Nanobody edits against a winged helix-turn-helix domain-containing protein

The target was a winged helix-turn-helix domain-containing protein from Gammaproteobacteria, possibly a single domain of it.

Target sequence: MKILLVEDDAMLGASLKAALEKDYHTVDWENRGDKVNQRLPGGAYDLLILDLGLPGKDGMSILTEARRAGQVLPVLILTARDSLDDRVRGLDAGADDYLLKPFDLEELSARIRALGRRRTTQAATTLSHGALSLEPATGIVRFAGKAISLSRREFMLLEVLVKRPGQIFTRQQLEESLYGWDDDIGSNTVEVHVHHLRKKLDNRVITTVRGLGYRLGDAL

Starting nanobody, numbered sequentially along the chain: EVQLQASGGGLVQPGGSLRLSCAASGIVSSIKRVSWYRQAPGKQREVVATITDGGLILYQDSVEGRFTISRDMAKNTVYLQMNSLKPEDTAVYFCNAYTLMPEPKEYWGQGTQVTVSS

Co-folded model of the target and the binder:
């Protein structure tokens, strides 16, 4: 998923970004509350993670304003406040779930998966297509029963395609899924990742649709 | 714009059960959550259970495991099943609904008395 993380604490924000990226999410990290509602229009994000403890602009106000502006994306709030009344106040502001600080990363991951499942009917933790299987939580990839080692970007590209087997993705759509605003693509283009996937798995795992982009092929 | 009707209170012995109902009418599609609050004599009103439009359920620690909140979408009614009732559960119970759109607003039902006494 593409995630907007709003956290002003430099150590926590960096730790959360790294952990979410290790779980194969694309993360844009914003440390200023006053910028959040500028970033949400256009449907760029699948999830907002919002720390309520931001300096300056109140996190509750940010969320209320986003919902009044018509933003419908899932929102997970981070809070140190434990009372049911405080949690209800967060939900009233428009949150879909909350996570109490301090939390471990497994708890964070589980709540993100639950929020992501609301967008699909899939309950499985393994994605499969023909001879190909992926485990997003672990990064394990199998092809024709053999374990295959992929880079982080190669795995993320393959996952995007496997989640939507019939969909054609443009180069730009794949780039937006793979890279956040802080990432430097350099020579690691979508075409390079497709080439490596074909070499590591099978030439037919990804179909190039001339003039349009890429889709998942009929792999064995 | 939203009206709430709470019912189901009564007198019960310790260890007994009651089921409260909160029927919603009006523009019910705008409701983001329904909560049950309670207020004992001389005490502040407190939230005891919440259910959201997305199905998230929350309980106060003192009632978790004993109370169950649920929703009947066809009847636009939220229930609070209260089991293993204790004298400290004695209070007036209120249902409360919150709408975010078109503007943030709370709605309160009338209270229903729950009394747990031997």
């Amino acid at each position: 998923m593409k995630i907007l993380l709003v956290e002003d604490d430099a150590m926590l924000g960096a730790s959360l970004k790294a952990a979410l990226e290790k779980d194969y999410h694309t993360v844009d990290w914003e440390n200023r509350g006053d910028k959040v509602n500028q970033r949400l229009p256009g449907g760029a994000y699948d999830l907002l993670i919002l720390d309520l403890g931001l300096p300056g602009k109140d996190g509750m106000s940010i969320l209320t304003e986003a919902r009044r502006a018509g933003q419908v994306l899932p929102v997970l709030i981070l809070t140190a406040r434990d009372s049911l009344d405080d949690r209800v106040r967060g939900l009233d502001a428009g949150a879909d779930d909350y996570l109490l600080k301090p939390f471990d990363l497994e708890e964070l991951s589980a709540r993100i998966r639950a929020l992501g499942r609301r967008r699909t009917t899939q309950a499985a933790t393994t994605l499969s297509h023909g001879a190909l299987s992926l485990e997003p939580a672990t990064g394990i990839v199998r092809f024709a029963g053999k374990a295959i080692s992929l880079s982080r970007r190669e795995f993320m590209l393959l996952e995007v395609l496997v989640k939507r087997p019939g969909q054609i993705f443009t180069r730009q759509q794949l780039e937006e899924s793979l890279y956040g605003w802080d990432d430097d693509i350099g020579s690691n283009t979508v075409e390079v990742h497709v080439h490596h996937l074909r070499k590591k798995l099978d030439n037919r795992v990804i179909t190039t649709v001339r003039g349009l982009g890429y889709r998942l092929g009929d792999a064995l | 714009e939203v009206q709430l009707q709470a019912s189901g209170g009564g007198l019960v012995q310790p260890g007994g059960s009651l089921r409260l109902s909160c029927a919603a009418s009006g523009i019910v599609s705008s409701i983001k959550r329904v909560s049950w609050y309670r207020q004992a004599p001389g005490k502040q009103r407190e939230v005891v259970a919440t259910i959201t439009d997305g199905g998230l359920i929350l309980y106060q620690d003192s009632v978790e495991g004993r109370f169950t909140i649920s929703r009947d979408m066809a009847k636009n009614t939220v229930y609070l099943q209260m089991n293993s009732l204790k004298p400290e559960d004695t209070a007036v119970y209120f249902c409360n609904a919150y709408t975010l759109m078109p503007e943030p607003k709370e709605y309160w039902g009338q209270g229903t008395q729950v009394t747990v006494s031997s």

All structures and outcomes were computed rather than measured, so every binding effect is a prediction.

Candidate 1. Thr50Tyr + Gly54Glu changed the binder's CDR2, where Thr50 packed on target Val88 and Gly54 grazed target Arg118. I'd call this pair a heavy loser for predicted binding. No reliable pose emerged. A tyrosine may have been too bulky beside Val88, though the edits were not separated.

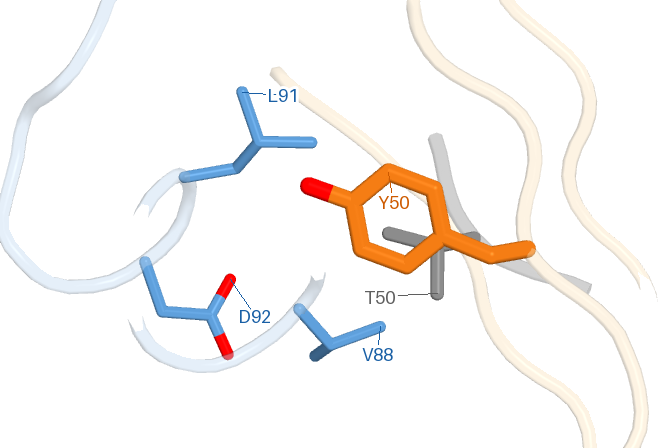
Thr50Tyr near target Val88, Leu91 and Asp92, with the old side chain gray, the new one orange and target residues blue. Each close-up shows one of several predicted models, with close polar atoms joined by dashes; the description keeps to bonds found in a majority of the models.

Candidate 2. In Ser35Asp + Leu58Gln + Tyr98Arg, Ser35 of CDR1 had brushed target Val88 and Leu58 of CDR2 had rested on target Leu84. The binder's Tyr98, in CDR3, had packed on target Asp92 and hydrogen-bonded to its backbone. After these edits, predicted affinity was far lower. The complex was too uncertain to read, but placing a charge beside hydrophobic Val88 was one plausible cost.

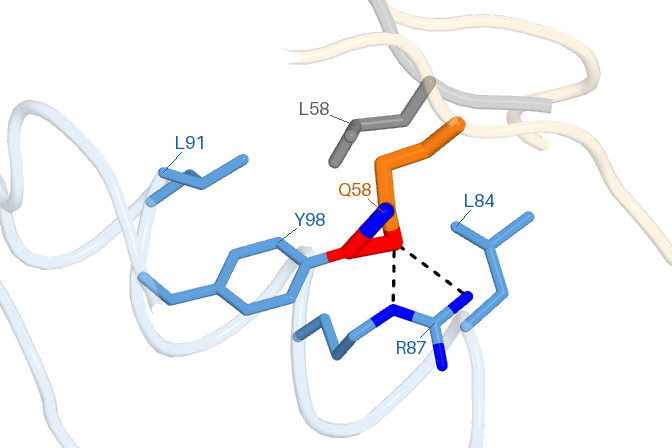
Leu58Gln with target Leu84, Arg87, Leu91 and Tyr98.

Candidate 3. Ser30Thr + Val34Met + Glu103Asp altered two CDR1 residues without steady target contact and a CDR3 glutamate that just reached target Arg68. The binder bearing them was predicted to stick about as well as the baseline, which was retained. None of the new residues held a steady contact, suggesting that these mild swaps lay outside the working interface.

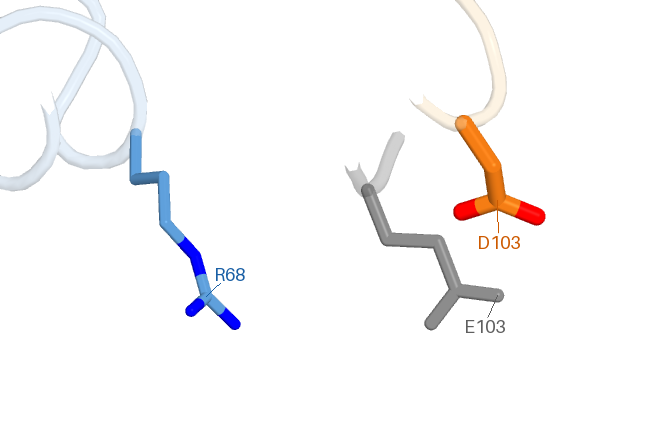
Glu103Asp with target Arg68.

Candidate 4. Tyr98Ser + Met101Tyr replaced the CDR3 residues lying against target Asp92 and Arg68, respectively. I'd call the pair neutral for predicted binding, and it was not kept. Ser98 hydrogen-bonded to Asp92, while Tyr101 hydrogen-bonded to target Arg67 and packed on target Val72. Binder Val47 and Leu100 gained packing on target Val88 and Gly94, but binder Leu56 lost target Leu91. Gains and losses apparently balanced.

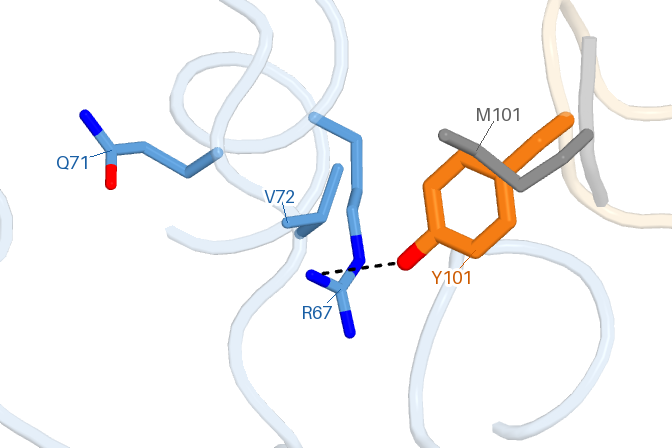
Met101Tyr with target Arg67, Gln71 and Val72, the old binder laid onto the new pose.

Candidate 5. Met101Glu + Glu103Trp changed the CDR3 methionine that packed on target Arg68 and the glutamate that skimmed it. After these edits, predicted affinity was lower. No dependable pose showed why. Moving an acid along the loop might have suited the arginine, but perhaps did not make up for losing methionine's flexible packing and adding a bulky ring.

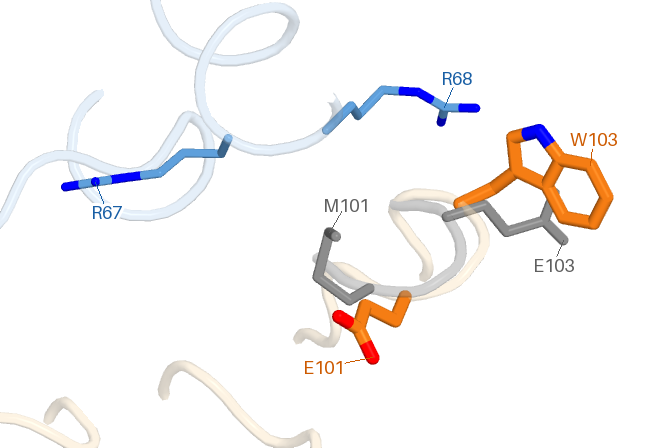
Met101Glu + Glu103Trp with target Arg67 and Arg68, laid onto the earlier pose.

Candidate 6. Thr50Phe + Leu56Val changed the CDR2 residues packed against target Val88 and Leu91, respectively. The binder bearing them was predicted to stick worse than the baseline. Its placement was uncertain. Both new residues were hydrophobic, so shape was the likelier problem: phenylalanine could crowd Val88, while valine might fall short of Leu91.

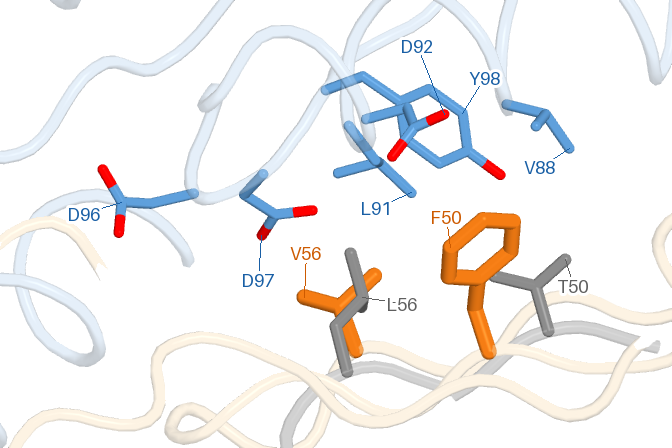
Leu56Val + Thr50Phe with target Val88, Leu91, Asp92, Asp96, Asp97 and Tyr98.

Candidate 7. Arg33Gly + Thr52Ile + Pro104Lys touched every CDR. Binder Arg33 had packed on target Val88 and formed a salt bridge with target Asp92. Thr52 had only brushed target Leu91, and Pro104 target Thr64 and Arg68. I'd call this set a clear loser, with far weaker predicted binding. No convincing complex formed. Removing the arginine was my main suspect, since glycine could supply neither its charge nor its packing, but that edit was not isolated.

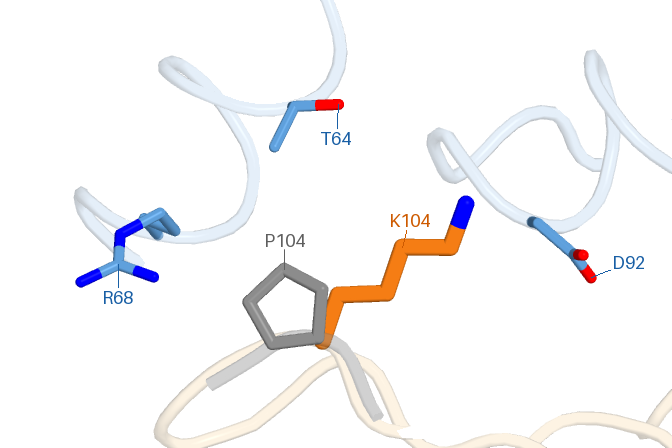
Pro104Lys with target Thr64, Arg68 and Asp92, laid onto the earlier pose.

Candidate 8. Thr50Phe + Gly54Tyr put rings in CDR2 where threonine had met target Val88 and glycine had lain near target Arg118. After these edits, predicted affinity was far lower. The pose was again unresolved. Every candidate with an aromatic at binder position 50 had fared poorly, consistent with limited room there, although each carried a second edit.

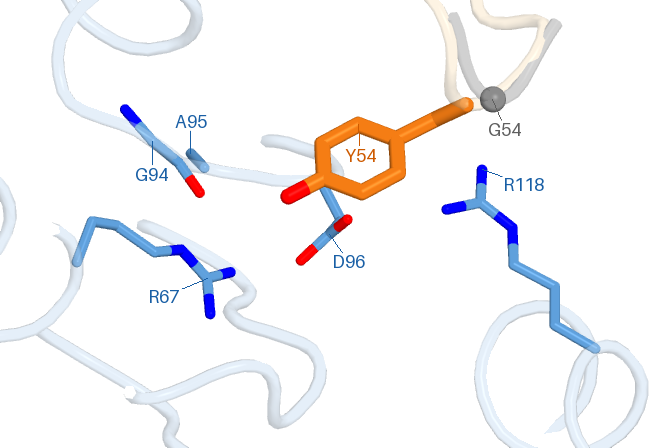
Gly54Tyr with target Arg67, Gly94, Ala95, Asp96 and Arg118, laid onto the earlier pose.

Candidate 9. Gly54Lys + Tyr98Ser + Glu106Tyr changed the glycine near target Arg118 and two CDR3 residues beside target Asp92. Binder Tyr98 had packed on that aspartate, and Glu106 had held a like charge close to it. The binder bearing these edits was predicted to stick better and became the baseline. Lys54 formed a salt bridge with target Asp96, Ser98 hydrogen-bonded to Asp92, and Tyr106 packed on Asp92. Binder Glu103 also gained a salt bridge with target Arg68. Relieving repulsion and pairing charges probably helped, though no edit could be credited alone.

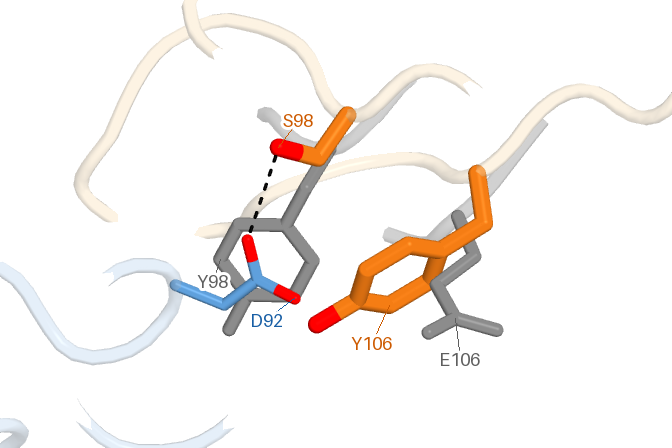
Tyr98Ser + Glu106Tyr with target Asp92.

Candidate 10. Ser35Trp + Leu58Ala enlarged the serine at the edge of target Val88 and trimmed the leucine that now packed on target Leu84 and Tyr98. I'd call the pair a large loser for predicted binding. With no trustworthy pose, I could only infer crowding at position 35, lost packing at 58, or both.

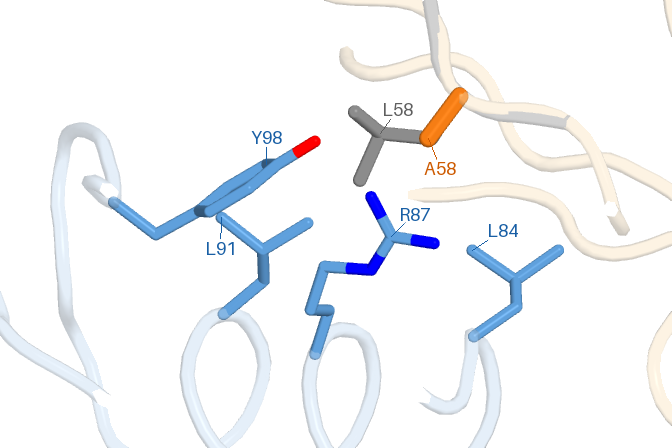
Leu58Ala with target Leu84, Arg87, Leu91 and Tyr98, laid onto the earlier pose.

Candidate 11. Ser35Phe + Lys54Asn replaced the same serine near target Val88 and the lysine paired with target Asp96. After these edits, predicted affinity was far lower. The binder found no well-defined position. Neutral asparagine could not preserve the salt bridge, but the added ring was also a possible cause.

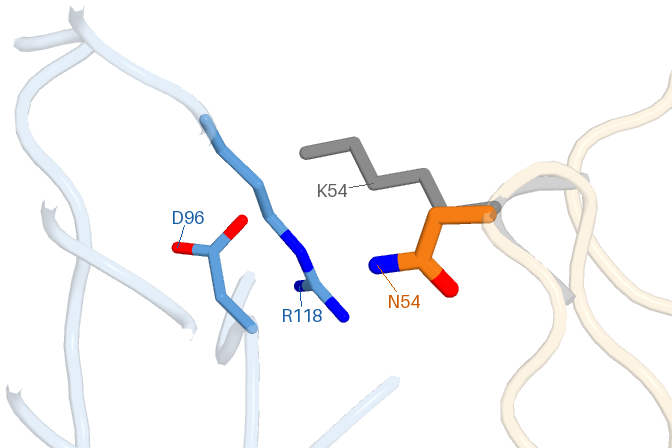
Lys54Asn with target Asp96 and Arg118, laid onto the earlier pose.

Candidate 12. Ser35Phe alone changed the CDR1 serine that lightly touched target Val88. The binder bearing it was predicted to stick far worse than the baseline. No credible pose remained, so this edit was enough to account for a loss like the previous one. Serine's faint contact apparently did not mean there was space to fill.

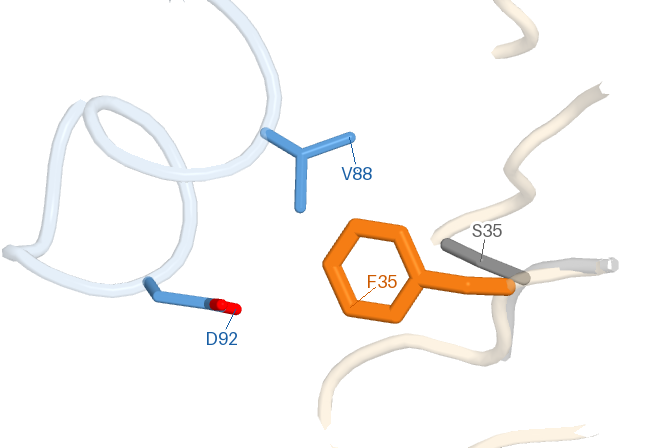
Ser35Phe with target Val88 and Asp92, laid onto the earlier pose.

Candidate 13. Leu56Lys + Glu103Ser replaced the CDR2 leucine on target Leu91 and the CDR3 glutamate paired with target Arg68. I'd call this pair a loser for predicted binding. Lys56 made a salt bridge with target Asp97 but sat near the like charge of target Arg111. Ser103 hardly reached Arg68, and binder Lys54 lost target Asp96. Binder Leu58 traded target Tyr98 for Arg87, and Pro102 gained target Arg67. The new contacts seemingly did not repay the lost charge pairs and hydrophobic packing.

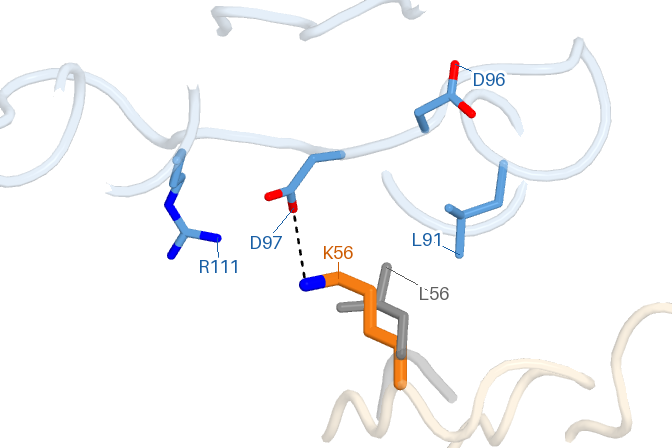
Leu56Lys with target Leu91, Asp96, Asp97 and Arg111.

Candidate 14. In Leu58Ile + Met101Gly + Tyr106Asp, the leucine had packed on target Leu84 and Tyr98, the methionine had skimmed target Asp92, Ala93 and Gly94, and the tyrosine had packed on Asp92. After these edits, predicted affinity was far lower. No pose was reliable enough to assign blame. Returning an acid to position 106 may have restored the repulsion with Asp92.

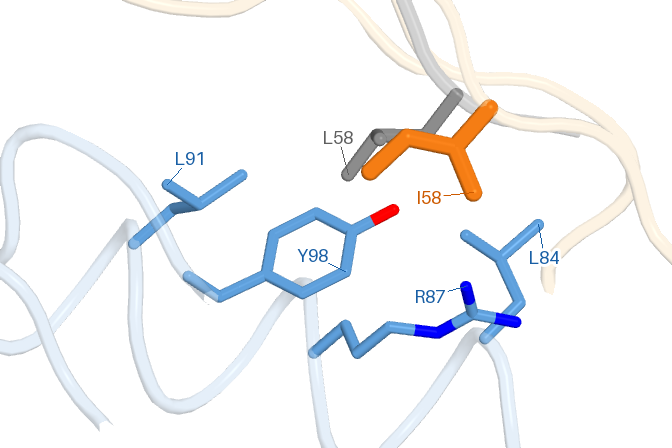
Leu58Ile with target Leu84, Arg87, Leu91 and Tyr98.

Candidate 15. Leu100Gly + Met101Tyr changed neighbors in CDR3. Leu100 had no steady contact in this baseline, and Met101 only skimmed target Asp92 through Gly94. The binder bearing the pair was predicted to stick better and was carried forward. Tyr101 packed on target Arg67 and Gly94, Gly100 brushed Asp92, and binder Leu58 shifted from target Tyr98 to Arg87. Glycine may have let the loop seat the ring. Met101Tyr had also appeared in neutral candidate 4, so any benefit probably depended on its surroundings.

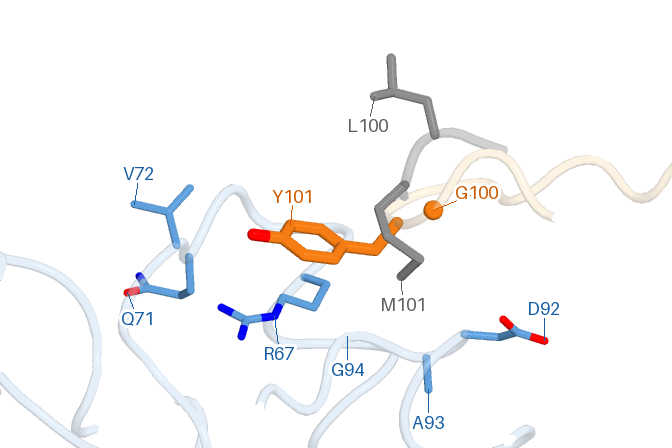
Met101Tyr + Leu100Gly with target Arg67, Gln71, Val72, Asp92, Ala93 and Gly94.

Candidate 16. Leu58Asp alone replaced the CDR2 leucine lying against target Leu84 and Arg87. I'd call it a winner for predicted binding, and it entered the baseline. Asp58 kept the Leu84 packing, formed a salt bridge with Arg87, and both packed on and hydrogen-bonded to target Tyr98. Binder Leu56 gained target Asp97 and Tyr98, while Lys54 lost its bridge to target Asp96. This patch seemed to reward a short acid, which offered a charge that glutamine, alanine and isoleucine had lacked.

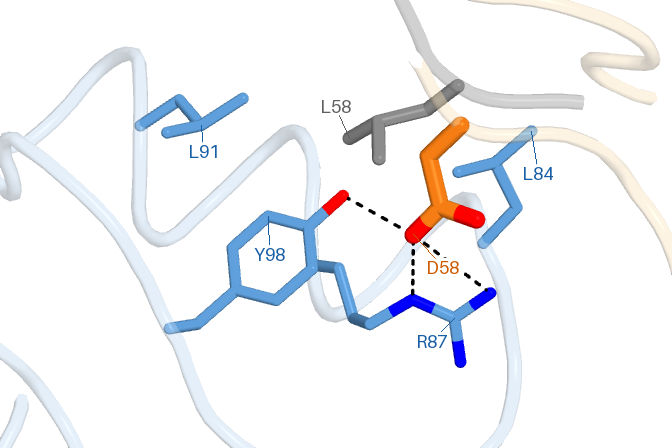
Leu58Asp with target Leu84, Arg87, Leu91 and Tyr98.

Candidate 17. Ser98His + Tyr101His replaced the serine hydrogen-bonded to target Asp92 and the tyrosine on target Arg67 and Gly94. After these edits, predicted affinity was lower. His101 kept that packing, added Asp92 and hydrogen-bonded to the backbone of target Leu91, while binder Val47 gained target Val88. However, His98 only grazed Asp92, binder Arg33 stopped packing on it, and binder Pro102 and Glu103 lost their hold on target Arg68. Those losses probably outweighed the gains.

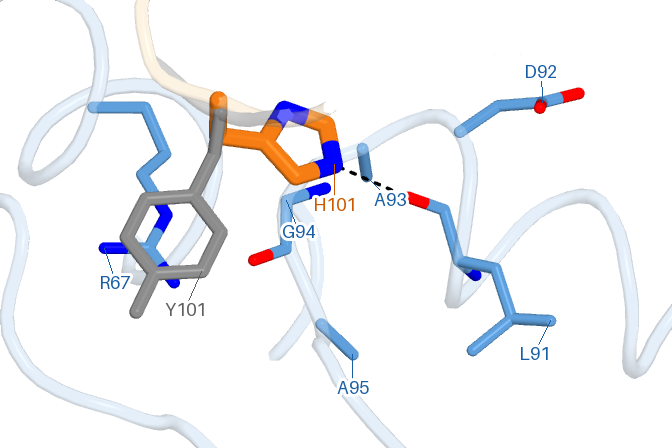
Tyr101His with target Arg67, Leu91, Asp92, Ala93, Gly94 and Ala95, the old binder laid onto the new pose.

Candidate 18. Ser35Val + Lys54Asn + Pro102Gln changed residues that grazed target Val88 and Asp96, plus the CDR3 proline packed on target Arg67 and Arg68. The binder bearing them was predicted to stick far worse than the baseline. Val35 made no steady contact, Asn54 hydrogen-bonded to the Asp96 backbone, and Gln102 moved to target Val72. Binder Val47 gained contacts with target Asp85 and Val88, but Arg33 exchanged its packing on Val88 and Asp92 for target Leu91, and Ser98 lost its hydrogen bond. The interface appeared to have slipped, perhaps because of the branched valine or the loss of proline's rigidity.

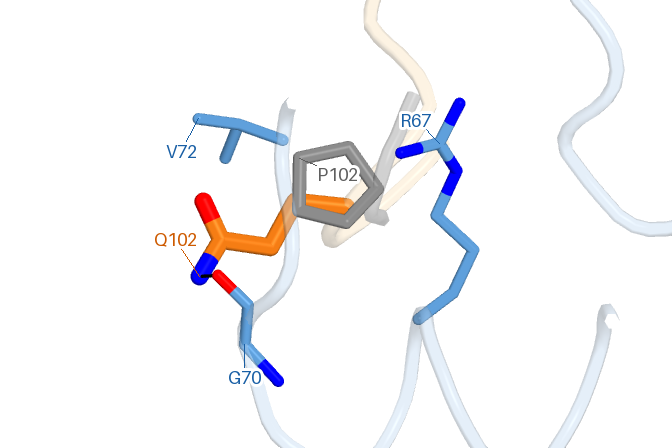
Pro102Gln with target Arg67, Gly70 and Val72, the old binder laid onto the new pose.

Candidate 16 was the best overall, carrying Gly54Lys + Leu58Asp + Tyr98Ser + Leu100Gly + Met101Tyr + Glu106Tyr. It was predicted to bind far better than the start, with moderate confidence in its modeled interface.

Final sequence: EVQLQASGGGLVQPGGSLRLSCAASGIVSSIKRVSWYRQAPGKQREVVATITDKGLIDYQDSVEGRFTISRDMAKNTVYLQMNSLKPEDTAVYFCNASTGYPEPKYYWGQGTQVTVSS

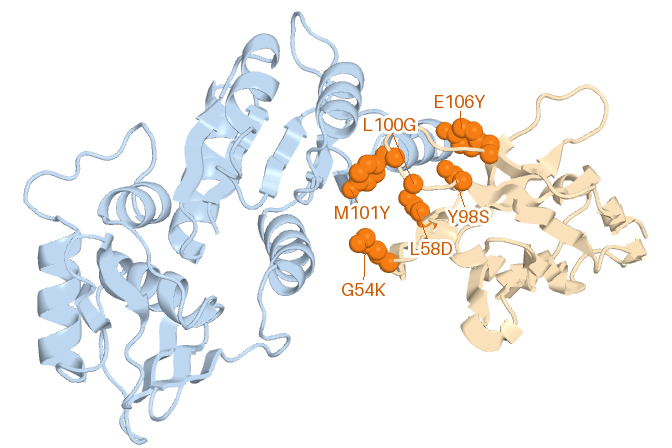
The final complex, with the target pale blue, the binder pale orange and side chains that differ from the start as orange spheres.

The predictions favored a binder that covered the target helix from Leu84 to Asp92 and matched its charges. Binder Val47, Thr50 and Leu56 supplied modestly sized packing against target Leu84, Val88 and Leu91. Target Asp92 was best served by a positive residue at binder position 33 and neutral hydrogen-bonding partners, Ser98 and Tyr106. A short acid at 58, facing target Arg87 and Tyr98, was the only gain traced to one edit. Toward target Arg67 and Arg68, the favored CDR3 had glycine at 100, tyrosine at 101, proline at 102 and an acid at 103. Lys54 stayed, although its salt bridge did not last.

The predictions argued against bulk at binder position 35, where every replacement of serine accompanied a large loss. On the weaker evidence of combined edits, they also discouraged aromatics at 50, an acid at 106, and giving up Arg33 or Leu56.